Researcher: A histidine on a loop stands out in the binding site on Prp, the ribosomal processing cysteine protease from Congzhengia.

The target sequence is: MTEICVYRKNKDIVKYSVSGHTGFGPAGEDIVCAAVSALCQAALNGLTDVVGIKAGFEVREGYLACIIPETISEPERRDADILLKTLVLSLKDLEEQYGDYITITELEV

The starting binder, a nanobody, is: EVQLVESGGGVVQPGGSLRLSCVASRILSRNSVMAWYRQTPGNQRDWLATIAGNSYTGYADSVKGRFTVSRDNAKNTVYLQMNSLRPEDTALYYCRDWFTGYWGQGTLVTVSS

Predicted complex (target, then binder):
């Protein structure tokens, strides 16, 4: 089971995390893991290489979180929001199709 | 086809050091998340360390302070520096691309007198 948490401050996505990405799950989980990985990597590439944001990371066993710095400019925040909303929308579509393998939780901070 | 090849394993005495390497056959993304695991016979692979980007690292409690993960993007390589080795560190060591789930072949580390 891949678990995704999306952290908001008001409307802004300020952090997201991915956990349970171990590679030891049932065979159907491999397809979901690959899709989540592709979506998350695309978002990271957009944030870091296209917009130019220096994202923060938290890492531990089976867990990665991406943190959007408070120090980004207003144009950077606008561009990041497009990428992050697209990521969340896409992950929700995946959850709808593969709900046995992916769970999304949204949290206010 | 992406392959990960671990190397640097061997036989070492307790208290010794080894540096493991994991070389990818294709360029690793600078945003890639790479991890080290180890496995003893009859057990699951245990997570040891993760590196995200160039400098964000996390470690299992059992190796914290003794092992250091690092990467050299120019060489497409991730390293595990292992210091103060103990007999319980004897295992097959694997690297893994966390996002894609690819595993390497493993490199054997034996710590014995």
């Amino acid at each position: 089971m891949t678990e995704i948490c999306v952290y908001r401050k008001n409307k802004d996505i300020v952090k997201y995390s991915v956990s349970g990405h171990t590679g030891f799950g049932p065979a159907g989980e491999d397809i979901v893991c690959a899709a989540v990985s592709a979506l998350c990597q695309a978002a990271l590439n957009g944030l870091t290489d296209v917009v130019g944001i220096k994202a923060g990371f938290e890492v531990r066993e089976g867990y990665l979180a991406c943190i959007i710095p408070e120090t980004i400019s207003e144009p950077e925040r606008r561009d990041a929001d497009i990428l992050l909303k697209t990521l969340v929308l896409s992950l929700k579509d995946l959850e709808e199709q593969y709900g046995d393998y992916i769970t999304i939780t949204e949290l206010e901070v | 086809e992406v392959q990960l090849v671990e190397s640097g394993g061997g036989v070492v005495q307790p208290g010794g050091s080894l540096r493991l390497s994991c070389v990818a056959s294709r360029i690793l993304s600078r945003n890639s998340v790479m991890a080290w695991y180890r496995q003893t016979p009859g057990n699951q692979r245990d997570w040891l360390a993760t590196i995200a980007g160039n400098s964000y690292t996390g470690y299992a409690d059992s190796v914290k302070g003794r092992f250091t993960v690092s990467r050299d993007n120019a060489k497409n390589t991730v390293y595990l520096q292992m210091n103060s080795l103990r007999p319980e560190d004897t295992a097959l060591y694997y690297c893994r691309d966390w996002f894609t789930g690819y595993w390497g072949q493993g490199t054997l580390v034996t710590v014995s007198s």

Modeller: Every structure and binding outcome here comes from prediction, with nothing measured. Residues are numbered sequentially along each chain, not by an antibody scheme.

Researcher: The first step is T57I, in CDR2, where Thr57 only grazes the target's Val59. What happens?

Modeller: It ranks worse than the start, which remains the working design. No reliable binding pose emerges, and so slight a contact doesn't explain why.

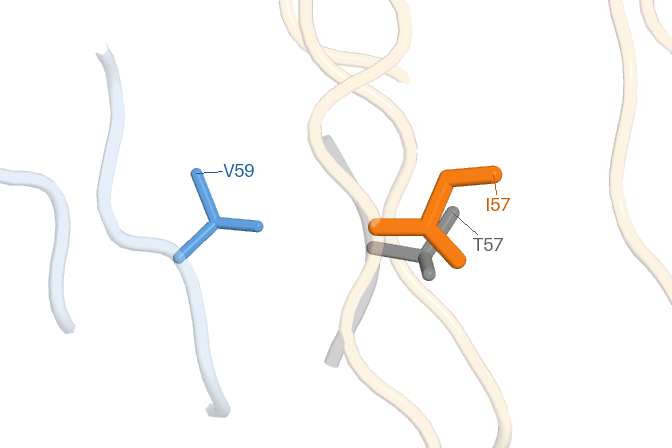
T57I beside Val59, with the old side chain gray, the new one orange and target residues blue. Each close-up shows one of several predicted models, with close polar atoms joined by dashes; a bond that most other predictions lack is treated as absent in the text.

Researcher: In CDR1, Asn31 lies against target Leu44 and Thr48 and hydrogen-bonds to Asn45 and Thr48. What does N31F do?

Modeller: It is predicted to be neutral and isn't kept. The binder shifts, with Phe31 resting on the target's Gln41 and its backbone hydrogen-bonding to Ser37 and Gln41. Contacts are gained and lost elsewhere too, perhaps cancelling out.

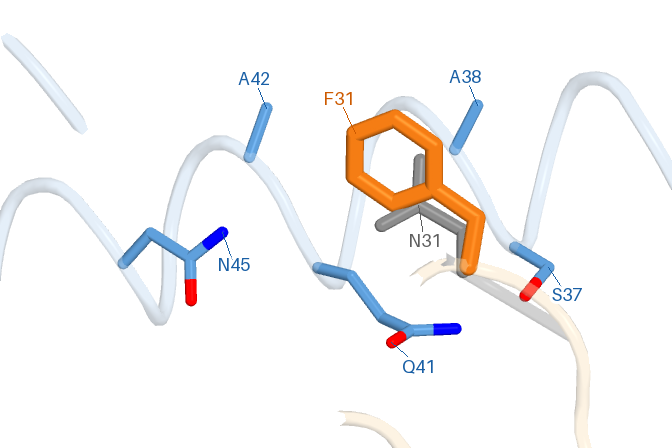
N31F near target Ser37, Gln41 and Asn45, with the old binder overlaid on the new pose.

Researcher: What about T50E, where CDR2's Thr50 sits against target Val59?

Modeller: Predicted affinity decreases, and the binder's placement becomes uncertain. A charged carboxylate probably suits that hydrophobic neighbour poorly.

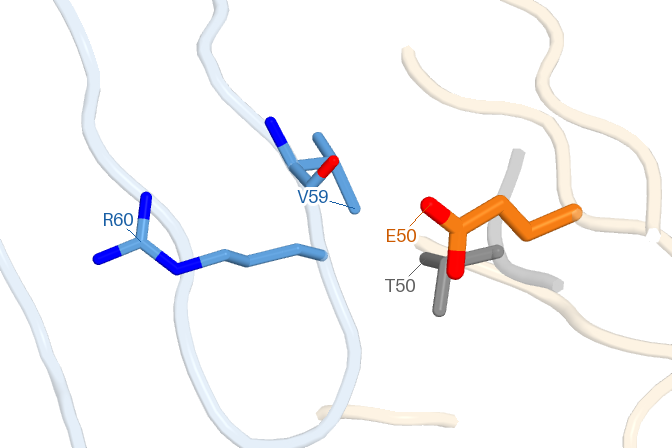
T50E beside target Val59 and Arg60.

Researcher: Phe99 in CDR3 contacts target Ser37, Cys40, Leu44 and Leu64, with a backbone hydrogen bond to Ser37. How does F99L fare?

Modeller: The predicted effect is negative, with no dependable pose. Leucine may be too small to fill this space between helix and strand.

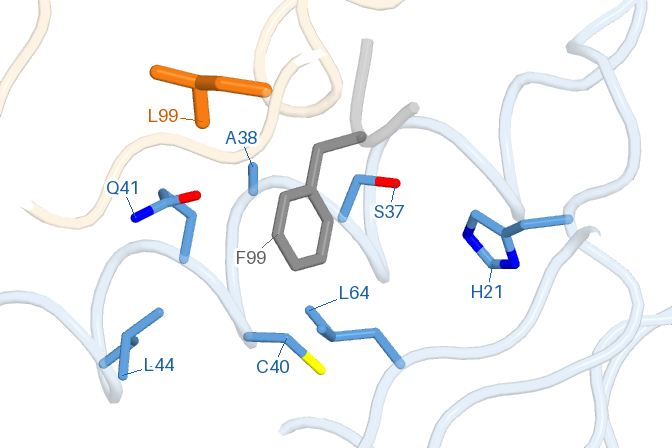
F99L among target Ser37, Cys40, Leu44 and Leu64.

Researcher: And Y56W? Tyr56, in CDR2, rests on target Gly56 and Phe57.

Modeller: That ranks worse, leaving the complex poorly defined. The larger indole may not fit where the tyrosine ring does.

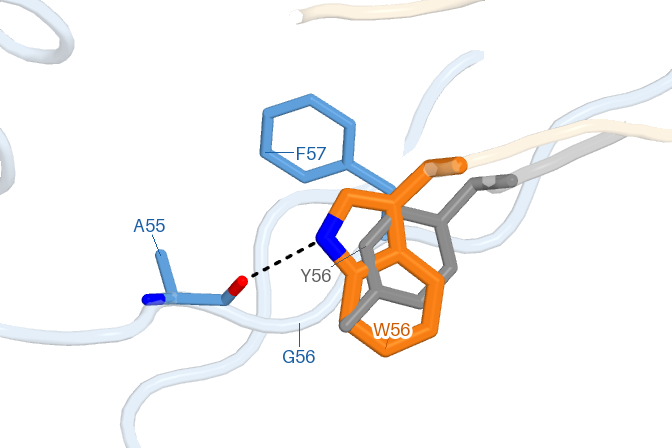
Y56W near target Ala55, Gly56 and Phe57.

Researcher: R96T and W98T come together in CDR3. Arg96 touches target Thr22 and hydrogen-bonds to the backbone there and at His21, the loop histidine. Trp98 also bonds to that histidine's backbone, and contacts Val18, His21, Gly62, Tyr63 and Leu64. What follows?

Modeller: The pair is predicted to be deleterious, and no trustworthy pose remains. Short threonines probably cannot reach those partners, though neither replacement can be blamed alone.

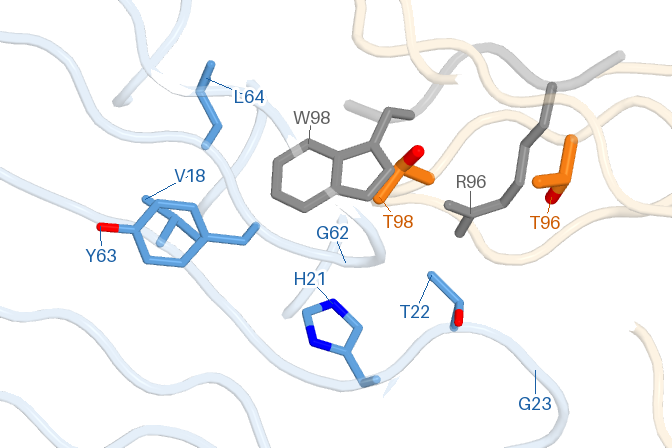
R96T and W98T near target Val18, His21, Thr22 and Leu64.

Researcher: Gly58 in CDR2 just brushes target Val59. What comes of G58S?

Modeller: Predicted affinity decreases, without a clear binding arrangement. The position may need glycine's small size or backbone freedom.

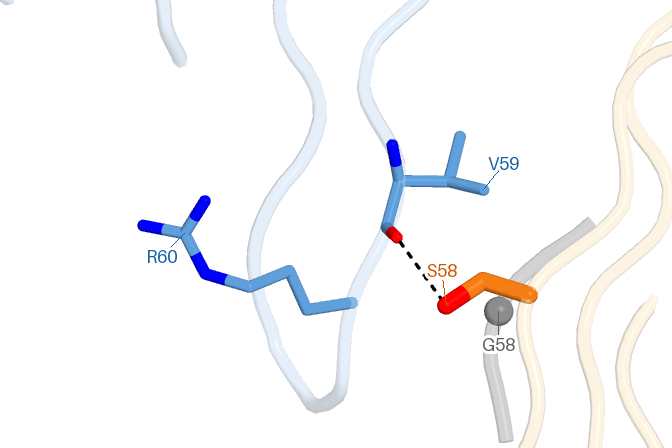
G58S beside target Val59 and Arg60.

Researcher: And G58Y, replacing that same glycine near the target's Val59?

Modeller: It also ranks worse, with an uncertain pose. Since both small and large side chains lose, glycine itself seems to matter.

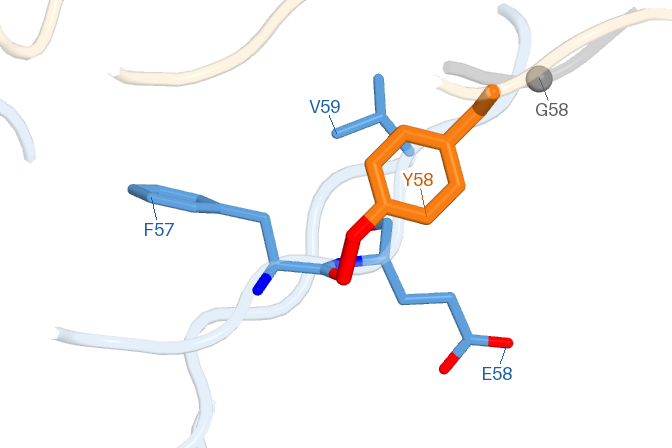
G58Y alongside target Phe57, Glu58 and Val59.

Researcher: How about N31H with W98S? Asn31 meets the target helix around Asn45, and Trp98 covers the patch around His21.

Modeller: Their predicted effect is negative, and the binder can't be placed confidently. Losing the aromatic ring at 98 is a plausible cause, but this step doesn't isolate it.

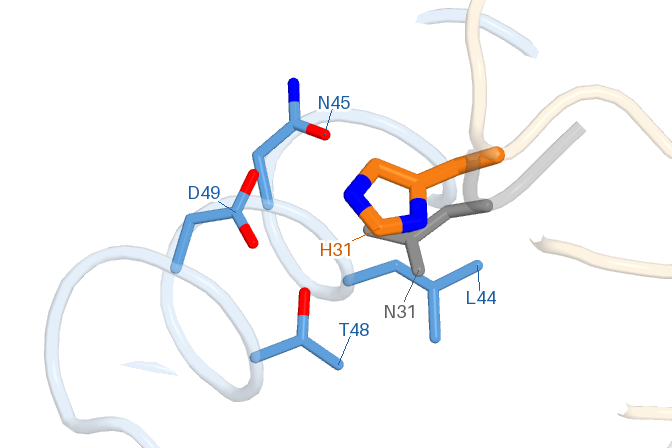
N31H near target Leu44, Asn45, Thr48 and Asp49.

Researcher: CDR3's Thr100 makes only glancing contact with target Ser37. What does T100S do?

Modeller: It ranks about the same, so the working design is unchanged. Ser100 has no lasting target contact, suggesting that the lost methyl group contributes little.

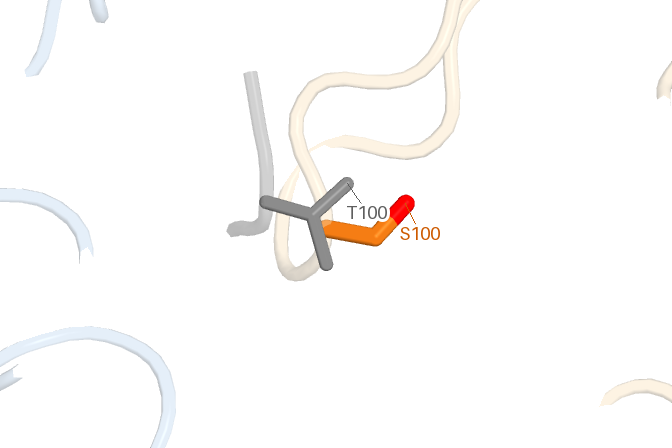
T100S, with no target residue close enough to draw.

Researcher: What about G58V, next to target Val59, together with R96L, replacing the arginine that bonds to the backbone of His21 and Thr22?

Modeller: The combination is predicted to be deleterious and yields no reliable pose. Valine restricts the backbone and leucine's side chain cannot hydrogen-bond, so either could be responsible.

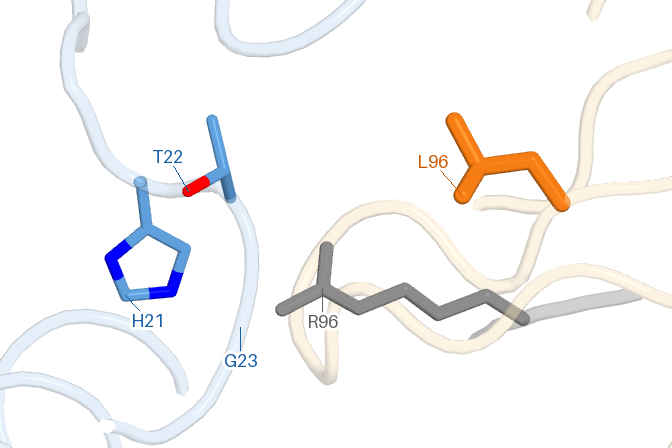
R96L beside target His21, Thr22 and Gly23.

Researcher: Arg30 in CDR1 forms a salt bridge with target Asp49. How does R30N fare?

Modeller: Predicted affinity increases, and R30N enters the working design. Asn30 has no persistent target contact, so the contacts don't explain the gain. A salt bridge can be worth little once the costs of shedding water and immobilising arginine are paid, which may apply here.

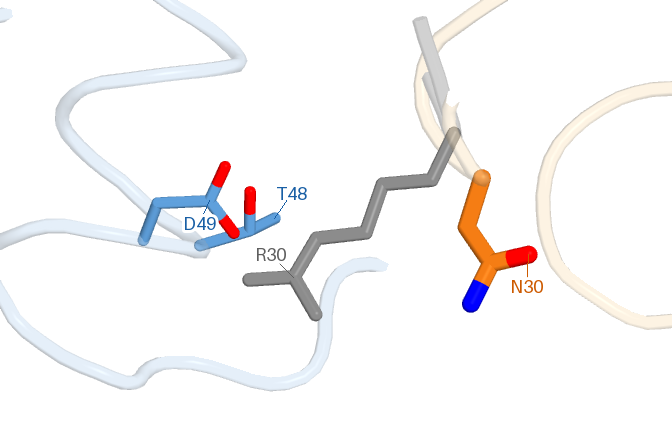
R30N near target Thr48 and Asp49.

Researcher: On that background, what does A52G do? CDR2's Ala52 touches target Phe57.

Modeller: It ranks far worse, with no well-defined complex. Removing the methyl group probably costs hydrophobic packing and loosens the loop.

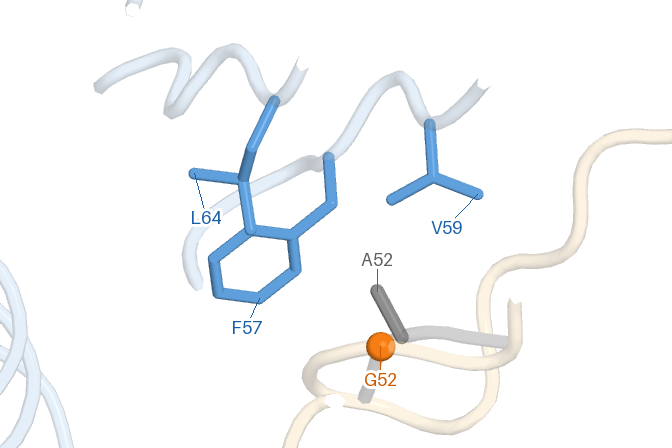
A52G facing target Phe57, Val59 and Leu64.

Researcher: In the working design, Phe99 now lies against target Ser37 and Gln41. What about F99W?

Modeller: The replacement is predicted to be beneficial and is carried forward. Trp99 keeps those partners, reaches Cys40 and Leu64, and makes a backbone hydrogen bond to Ser37. Alongside the leucine result, this suggests that the space rewards a broad aromatic surface.

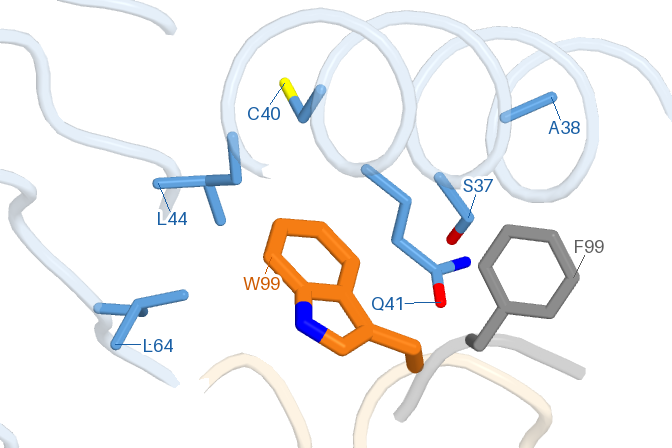
F99W among target Ser37, Cys40, Gln41 and Leu64.

Researcher: T50H and G58R are paired. Thr50 presses on target Val59, which Gly58 only skims. What is the result?

Modeller: Predicted affinity decreases sharply. His50 contacts target Val59 and Arg60, while Arg58 hardly reaches Val59. The binder shifts: CDR1 gains hydrogen bonds to the target's Gln41 and Asn45, but Asn31 loses target Thr48 and framework Trp47 loses target Arg60. Crowding, or added positive charge near Arg60, could be at fault, though the two replacements can't be separated.

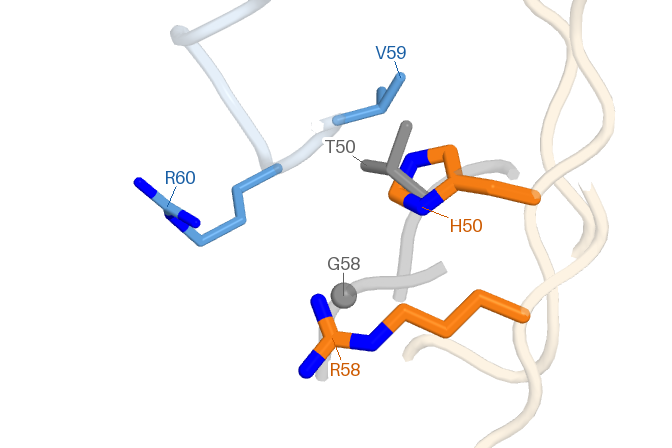
T50H and G58R beside target Val59 and Arg60.

Researcher: And T57D, where the threonine still lightly touches target Val59?

Modeller: It ranks worse. Asp57 makes the same marginal contact, so the interface offers no explanation. With isoleucine also losing, threonine may help shape the binder itself.

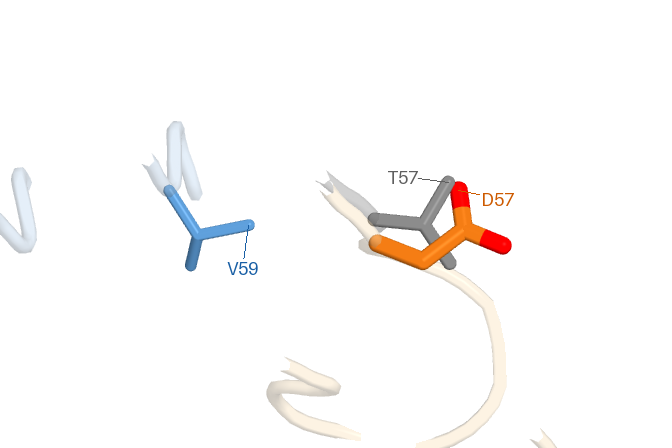
T57D beside target Val59.

Researcher: What of A52Y with W98F? Ala52 meets target Phe57, and Trp98 contacts target Val18, His21, Gly62, Tyr63 and Leu64.

Modeller: The predicted effect is positive, and both are kept. Tyr52 spans target Phe57, Val59 and Leu64, while Phe98 retains Val18, His21 and Gly62. As the pose shifts, Asn31 trades target Thr48 for Gln41, framework Tyr37 meets target Glu61, and the binder's Val33 leaves Leu64. Tyrosine may cover the hydrophobic strands more fully while the smaller ring at 98 makes room, but neither earns the credit alone.

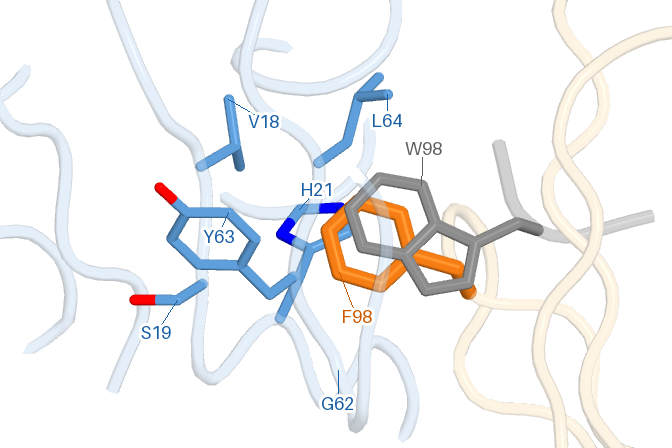
W98F near target Val18, His21, Gly62 and Leu64.

Researcher: Which design is best overall?

Modeller: The one carrying R30N, A52Y, W98F and F99W. It ranks far better than the start, and its interface is confidently predicted.

Its sequence is: EVQLVESGGGVVQPGGSLRLSCVASRILSNNSVMAWYRQTPGNQRDWLATIYGNSYTGYADSVKGRFTVSRDNAKNTVYLQMNSLRPEDTALYYCRDFWTGYWGQGTLVTVSS

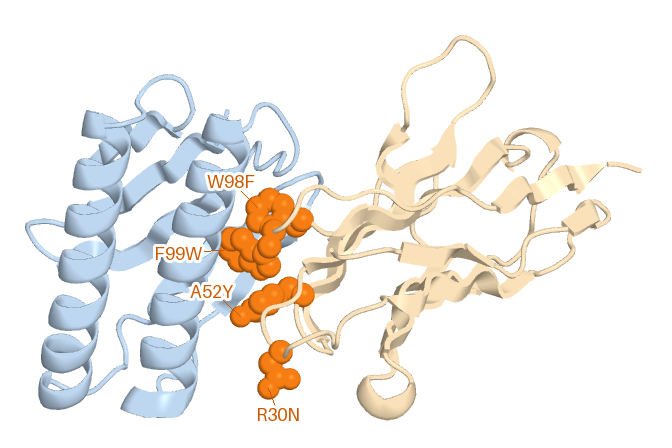
The whole final complex, with the target pale blue, the binder pale orange and side chains that differ from the start as orange spheres.

Researcher: So what does this target want from a binder?

Modeller: The predictions favor aromatic side chains sized to each patch. The binder's Trp99 fits between the target's Ser37–Gln41 helix and Leu64, and Phe98 meets Val18 and His21. Tyr52, seen only together with Phe98, covers target Phe57, Val59 and Leu64, with the binder's Tyr56 also on Phe57.

Around that core, small polar residues supply hydrogen bonds: Thr50 to the backbone of target Arg60, and the more replaceable Asn31 to target Asn45 and the Gln41 backbone. Framework Tyr37 and Trp47 lie against target Glu61, and the binder's Tyr102 against target Phe24. Asparagine is preferred to the salt-bridging arginine at binder position 30.

The predictions also favor keeping the binder's Thr57 and Gly58, and avoiding glutamate at 50, glycine at 52, tryptophan at 56 and leucine at 99. Small polar residues at 98 and replacements of Arg96 look unfavorable too, though that evidence comes only from paired changes.